# Minibinder substitutions against a Saprospiraceae Mrr domain protein

The site poses a problem of mixed chemistry: leucine and methionine side chains lie among lysines and arginines, so a binder has to cover a greasy surface while accommodating the charges around it. The target is a restriction endonuclease type IV Mrr domain-containing protein from Saprospiraceae, possibly a single domain of it, and the binder is a helical protein of 65 residues. All structures and outcomes here come from structure prediction, and real binding may differ.

Target sequence: MMESVALPMSKDDDLIKKILDSFVSRGGYTEVKANIDGFETPSALSNKESEDRVVPDITALKRNGRWYIEVVRKDGEVERTVSKWKLLSMLGKARNGGLILMAPSGQYAFAERLTKKHDIHCKIVKM

Starting design: SKEEEEEIRLAFQVVRILFDEEGRSAEPELRRLASVAKRMMKRGKSADQIFNRVSDLALEALRRQ

Co-folded model of the target and the binder:
């Protein structure tokens, strides 16, 4: 189950906007969708059995590859974070893209540890 | 175990999403992959190993079509 009260306009909106204005805008991405006001929301990924929904932070295309770009957050349950990253990593891989983790100050080591521990293929970028 | 069940469920979610995007039924492949997952569980493979193997096999199947 996602965070029990996951608002579309959470306080993470500033981080997503920063990524969109910098990394994404200068990175040659097209068909950009983002879970923030002013953008088309990325398609939710659902599990029929549990009605859980996973909404990526950002999706975009680059050279016909599908990229998932996620803000690293320590405030969620680790198991759910790992599951989300594994799902997005594999979906991106399937479409000639991948998962990019955008790590705010102080979050890089956390992301590196988790992705190494769970063998999650991704790129980790310091914000 | 519960951890193994969750990882198999996650891998099947990957398979369903990918096959749905292609307009293909995932059910025949899910049956084959369930057998693979079951064998891996009996051999003591970790949940992460099962997830990665099932997902990779699904990717192979999509590309062979």
């Amino acid at each position: 189950m996602m965070e029990s009260v996951a608002l579309p306009m959470s306080k993470d909106d500033d981080l997503i906007k920063k990524i969109l204005d910098s990394f994404v805008s200068r990175g040659g991405y097209t068909e950009v969708k983002a879970n923030i006001d002013g953008f088309e929301t990325p398609s939710a990924l659902s599990n029929k059995e549990s009605e859980d929904r996973v909404v990526p932070d950002i999706t975009a295309l680059k050279r016909n590859g599908r990229w998932y770009i996620e803000v690293v957050r320590k405030d969620g349950e680790v198991e759910r974070t790992v599951s989300k990253w594994k799902l997005l990593s594999m979906l991106g891989k399937a479409r000639n893209g991948g998962l990019i983790l955008m790590a705010p100050s102080g979050q890089y080591a956390f992301a590196e540890r988790l992705t190494k521990k769970h063998d999650i293929h991704c790129k980790i970028v310091k914000m | 175990s519960k951890e193994e069940e969750e990882e198999i469920r996650l891998a099947f979610q990957v398979v369903r999403i990918l096959f749905d995007e292609e307009g293909r039924s995932a059910e025949p492949e899910l049956r084959r992959l369930a057998s693979v997952a079951k064998r891996m569980m009996k051999r003591g493979k970790s949940a992460d190993q099962i997830f990665n193997r099932v997902s990779d096999l699904a990717l192979e199947a999509l590309r062979r079509q």

The binder starts with helices 1 and 3 lying across target Leu87, Met90, Leu91 and Ala94, while its acidic side chains pair with target Arg66, Lys86, Lys93 and Arg95. Each round alters the working design, the best one so far, and is compared with it. Substitutions always refer to the binder.

## Round 1: Glu7Gln

Glu7Gln improves predicted affinity for the target. In helix 1, Glu7 forms a salt bridge with target Lys86, and the neutral glutamine hydrogen-bonds to the same lysine. Binder Asp48 also pairs with Lys86, so a second acid may be unnecessary, though the contacts alone do not explain the gain. Gln7 enters the working design.

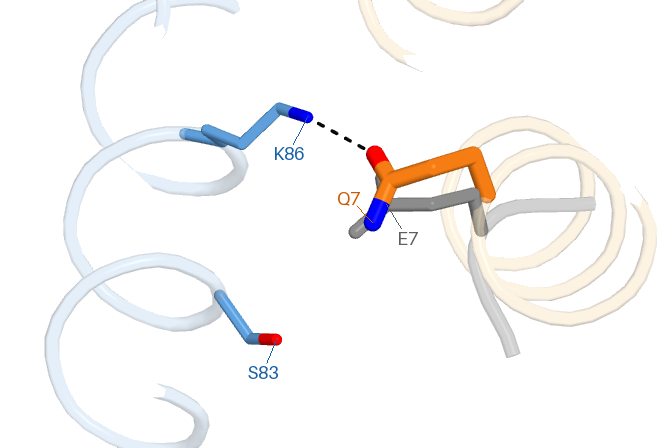
Glu7Gln beside target Ser83 and Lys86, with the old side chain in gray, the new one in orange and target residues in blue. Throughout, dashed lines are the polar contacts of just the one model drawn; the text counts only contacts that most of the models share.

## Round 2: Lys38Glu

Against the working design, Lys38Glu is predicted to leave binding about the same. Position 38 is in helix 2, where neither side chain keeps in touch with the target, which probably explains why reversing the charge matters so little. Lys38 stays.

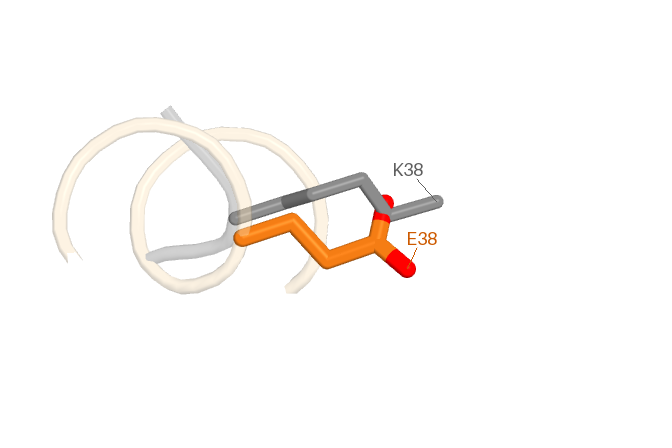
Lys38Glu, with no target residue near enough to draw.

## Round 3: Glu6Ala/Arg9Glu

Glu6Ala/Arg9Glu and the working design come out roughly equivalent in the model. Both positions are in helix 1, and residue 6 has no lasting target contact before or after. Arg9 rests against target Glu49 in a salt bridge that glutamate cannot make, so this ion pair appears dispensable. Neither substitution is kept.

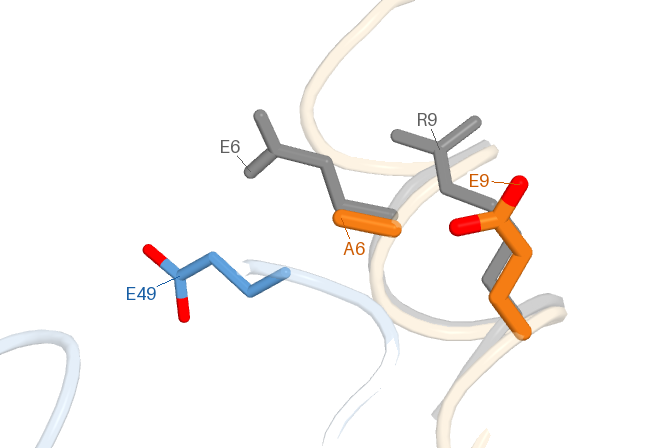
Glu6Ala/Arg9Glu with target Glu49.

## Round 4: Arg63Glu

Arg63Glu leaves predicted affinity essentially as it is. Near the end of helix 3, Arg63 donates a hydrogen bond to the backbone of target Lys93, whereas glutamate finds no regular partner. A bond at the edge of the interface competes with water and may be worth little. Arg63 remains.

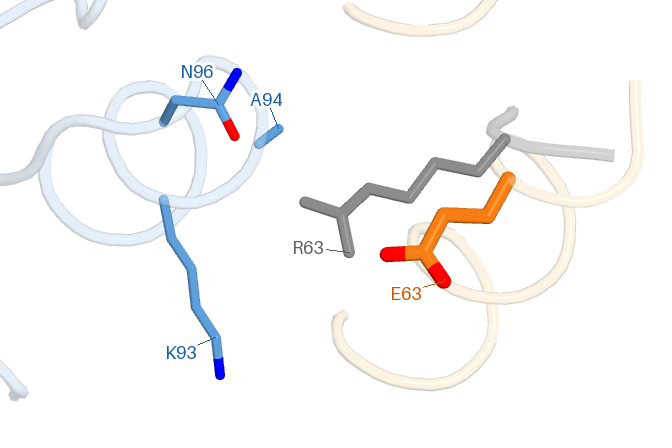
Arg63Glu near target Lys93, Ala94 and Asn96.

## Round 5: Leu10Ile/Arg63Val

Leu10Ile/Arg63Val is predicted to make a far poorer binder than the working design. Leu10 in helix 1 lies against target Ser83 and Lys86, but isoleucine, which branches closer to the backbone, keeps only Ser83. Val63 loses the bond to the target's Lys93 backbone. New contacts from binder Gln7 to target Lys86 and binder Leu59 to target Met90 do not compensate.

Round 4 tolerates losing the Arg63 bond, which casts suspicion on Ile10. However, valine is also a poor helix former, and neither substitution is tested alone. Both are dropped.

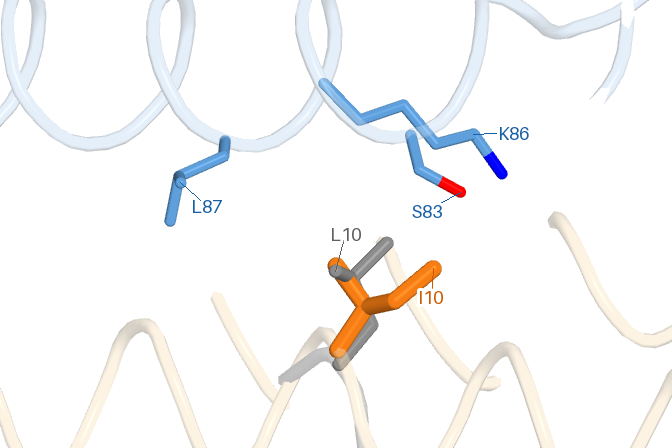
Leu10Ile with target Ser83, Lys86 and Leu87.

## Round 6: Gln7Lys/Gln13Leu

With Gln7Lys/Gln13Leu, modelled binding is stronger than in the working design. Residue 7 trades its hydrogen bond to target Lys86 for one to target His118, while binder Asp48 loses its own hydrogen bond to that histidine. Further along helix 1, Gln13 bonds to the backbone of target Ser46 and touches Leu87, whereas leucine settles against Asn47 in the target loop.

The lysine's reach or the leucine's nonpolar surface could be responsible, but the paired change cannot separate them. Both are carried forward.

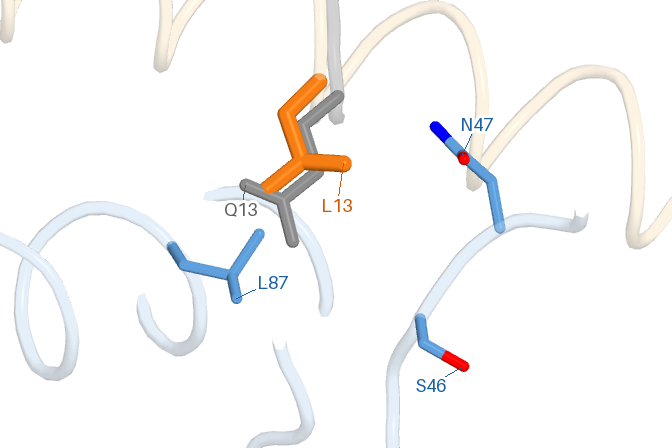
Gln13Leu with target Ser46, Asn47 and Leu87.

## Round 7: Asp48Asn/Asn52Tyr

Asp48Asn/Asn52Tyr sharply weakens predicted affinity. Asp48 in helix 3 forms a salt bridge with target Lys86 and touches His118 and Asp119, while asparagine retains only a hydrogen bond to the lysine. A turn away, Asn52 hydrogen-bonds to target Asp119, and the bulkier tyrosine bonds to that residue's backbone and leans on Met90. Binder Lys7 loses target His118, although binder Leu13 gains target Leu87.

Removing the charge opposite Lys86 is a plausible cause, but the tyrosine may contribute. The pair is discarded.

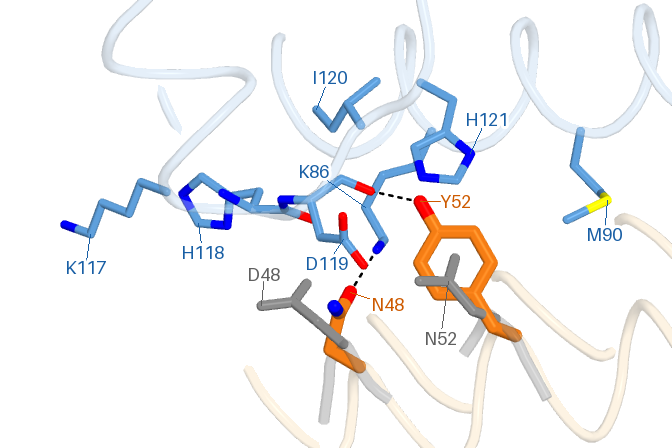
Asp48Asn/Asn52Tyr with target Lys86, Met90, His118, Asp119 and their neighbors.

## Round 8: Leu59Ile

Compared with the working design, Leu59Ile is predicted to give a better binder. Both isomers sit in helix 3 against target Lys93 and Ala94. The new contacts arise elsewhere, with binder Ile17 meeting target Leu45, binder Asn52 meeting target Met90, and binder Arg63 bonding to the target's Lys93 backbone. The different branching may let the helices seat more snugly. Ile59 joins the working design.

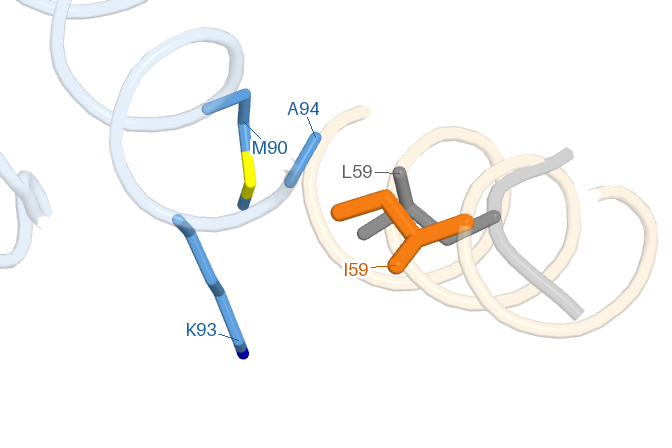
Leu59Ile with target Met90, Lys93 and Ala94.

## Round 9: Glu21Tyr/Arg63Asn

Glu21Tyr/Arg63Asn is far weaker than the working design in the prediction. Beforehand, Glu21 in helix 1 forms salt bridges with target Arg66 and Arg95, and Arg63 bonds to the target's Lys93 backbone. The variant cannot be placed reliably on the target, so its contacts are unknown. Since position 63 tolerates glutamate, removing the acid between the arginines is the likelier cause, though this is not isolated. Neither substitution is kept.

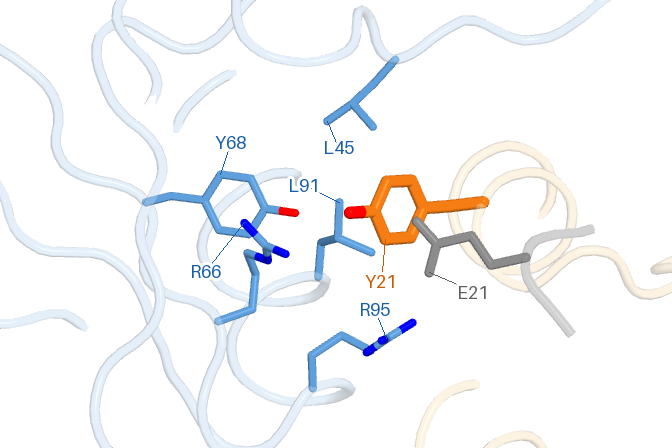
Glu21Tyr with target Leu45, Arg66, Tyr68, Leu91 and Arg95.

## Round 10: Val14Lys

Val14Lys has little effect on predicted affinity. Val14 in helix 1 covers target Leu87 and Met90. Lysine lies along target Ser83, Lys86 and Leu87 and hydrogen-bonds to the serine, and the binder shifts. Its Ile17 gains target Ser46 and Asn47 and its Leu18 gains Met90, while its Lys7 loses His118 and its Leu10 loses Ser83 and Lys86.

The lysine's hydrocarbon stem may partly stand in for valine, with gains and losses roughly cancelling. Val14 stays.

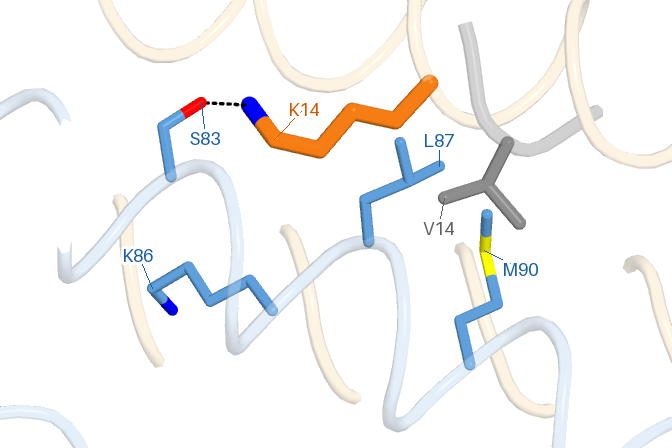
Val14Lys with target Ser83, Lys86, Leu87 and Met90.

## Round 11: Asp48His

Against the working design, Asp48His is expected to bind much more poorly. Aspartate pairs with target Lys86 and touches His118, whereas the larger, mostly neutral histidine holds no target residue. The binder moves, and its Lys7, Leu10 and Val14 lose target His118, Ser83 and Leu87, respectively. Its Glu6, Leu10 and Leu13 pick up target Lys86, Met90 and Leu87 instead.

Together with round 7, this single substitution suggests that a small acid at position 48 helps anchor the binder. Asp48 is retained.

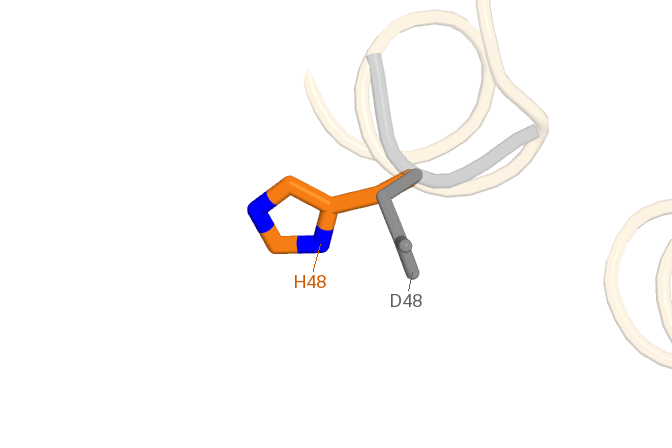
Asp48His with the old binder laid onto the new pose and no target residue near enough to draw.

## Round 12: Glu3Phe

Glu3Phe is about level with the working design in modelled binding. At the start of helix 1, Glu3 only grazes target His118. Phenylalanine rests on target Glu79 and Val82, while binder Ile17 loses target Leu87. Added nonpolar contact at this margin seems to bring no net benefit, and Glu3 stays.

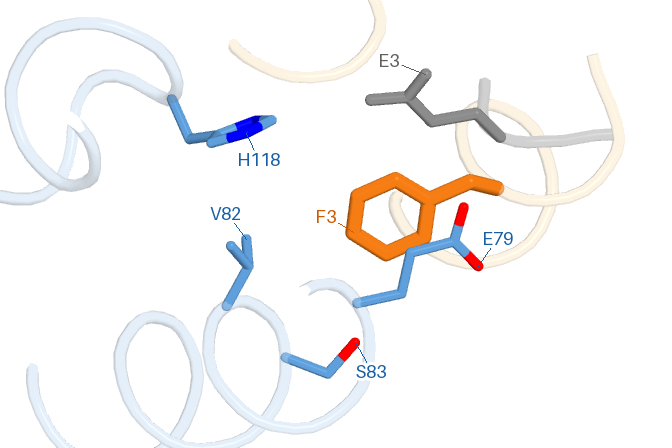
Glu3Phe with target Glu79, Val82, Ser83 and His118.

## Round 13: Phe51Glu/Arg63Leu

Phe51Glu/Arg63Leu greatly lowers predicted affinity. The Phe51 ring in helix 3 lies against target Lys86 and Met90, and glutamate keeps only Met90, despite having a charge that could attract the lysine. Leu63 gives up the bond to the target's Lys93 backbone. Binder Asp48 also loses target Lys86 and His118, and binder Lys7 loses His118.

The ring may help organize this polar cluster, although Leu63 could share the blame. Both substitutions are dropped.

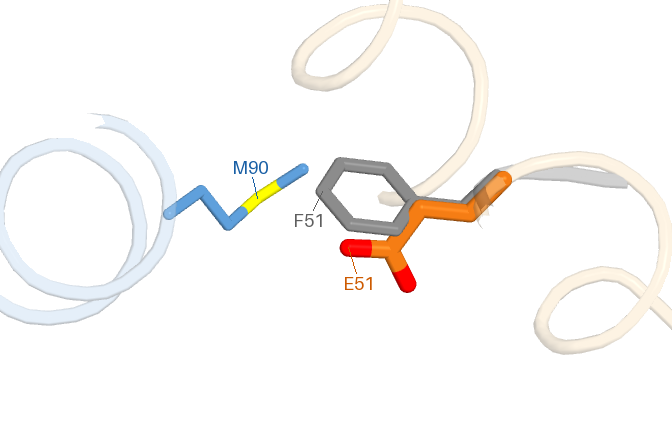
Phe51Glu with target Met90, the old binder laid onto the new pose.

## Round 14: Phe51Lys

Phe51Lys is predicted to leave the binder far poorer than the working design. Lysine keeps the contact with target Met90 but loses Lys86, and the pose changes. Binder Lys7, Leu10 and Val14 let go of target His118, Ser83 and Leu87, respectively, while binder Leu10 gains Met90 and binder Leu18 gains Arg95.

This round isolates position 51. Since the glutamate variant also fares badly, losing the broad nonpolar ring explains the results better than the sign of the charge. Phe51 remains.

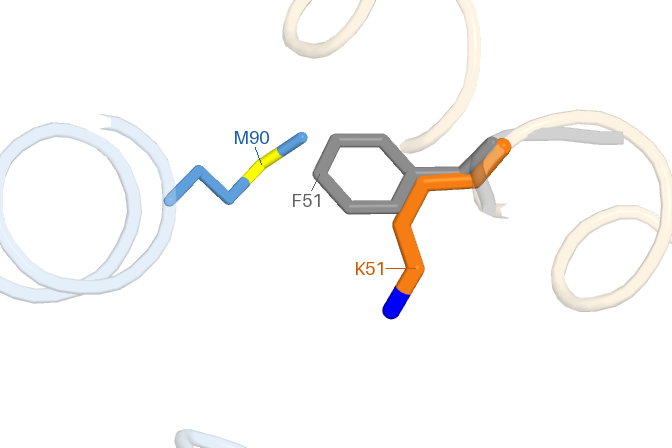
Phe51Lys with target Met90, the old binder laid onto the new pose.

## Round 15: Glu6Asp

Glu6Asp and the working design are roughly equivalent in predicted binding. Glu6 in helix 1 just brushes target Glu79, and the shorter aspartate makes no persistent contact. As in round 3, this position appears to contribute little. Glu6 stays.

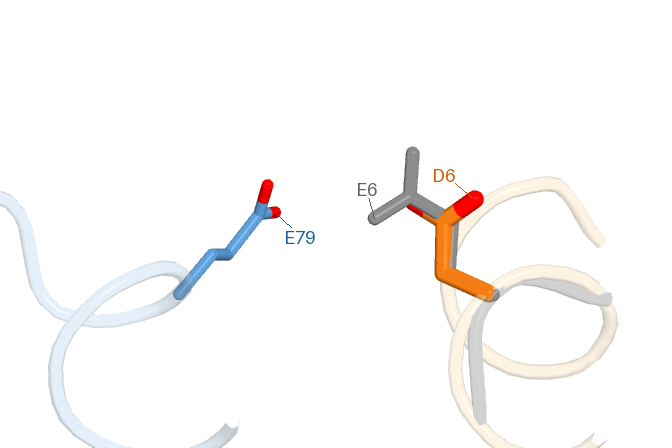
Glu6Asp near target Glu79.

## Round 16: Leu18Phe/Phe51Arg

Leu18Phe/Phe51Arg severely weakens predicted affinity. In the working design, Leu18 in helix 1 fits against target Leu91 and Ala94, and Phe51 covers target Lys86 and Met90. The variant has no trustworthy pose from which to read contacts. Arginine again puts a charge in place of the ring at 51, and Phe18 might crowd its neighbors, but their effects cannot be separated. Neither is kept.

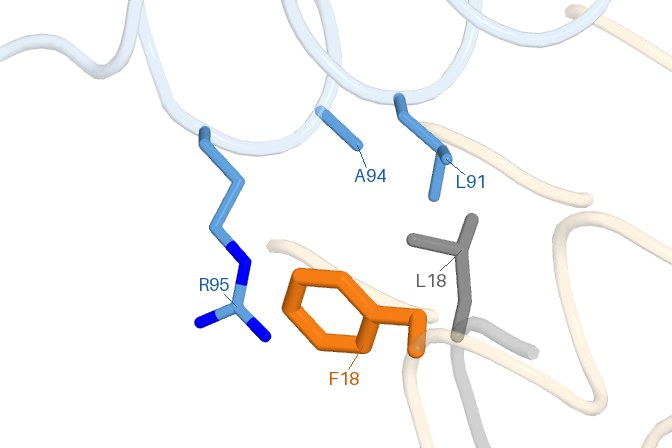
Leu18Phe with target Leu91, Ala94 and Arg95.

## The final design

The best design overall comes from round 8 and differs from the start by Glu7Lys/Gln13Leu/Leu59Ile. It is predicted to bind far better than the starting design, and its interface is modelled with confidence.

Final sequence: SKEEEEKIRLAFLVVRILFDEEGRSAEPELRRLASVAKRMMKRGKSADQIFNRVSDLAIEALRRQ

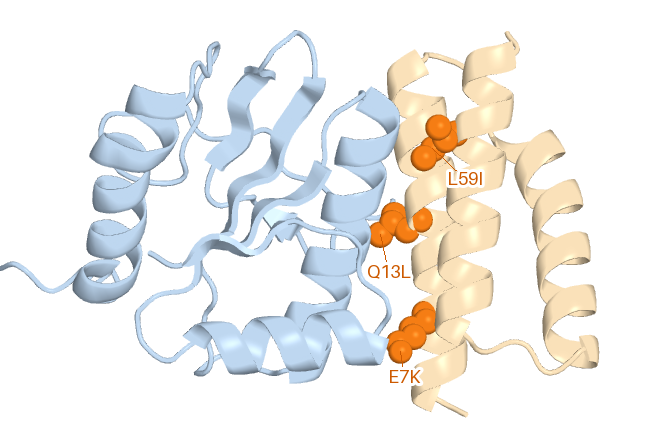
The final complex, with the target in pale blue, the binder in pale orange and the side chains that differ from the start as orange spheres.

## What the target wants from a binder

The predictions favor a nonpolar center, with binder Leu10, Val14, Ile17, Leu18 and Phe51 covering target Leu87, Met90, Leu91, Ala94 and the stem of Lys86. The evidence is clearest for the ring at 51, while position 14 tolerates lysine with a shift in pose. Shape also counts: isoleucine is preferred to leucine at 59, yet it appears in a much weaker variant at 10.

Around that center, the predictions favor a small acid at binder position 48 facing target Lys86 and, less certainly, glutamate at 21 between target Arg66 and Arg95. Binder Asp20, Glu22 and Asp56 pair with target Lys48, Arg95 and Lys93, but are untested. At binder position 7, glutamine does better than glutamate, and lysine together with Leu13 does better still.

The substitutions to avoid, by these predictions, are those that put a charge at 51 or remove the acid at 48, and probably at 21. Binder positions 3, 6, 9 and 38, and glutamate at 63, show little effect in the variants tried.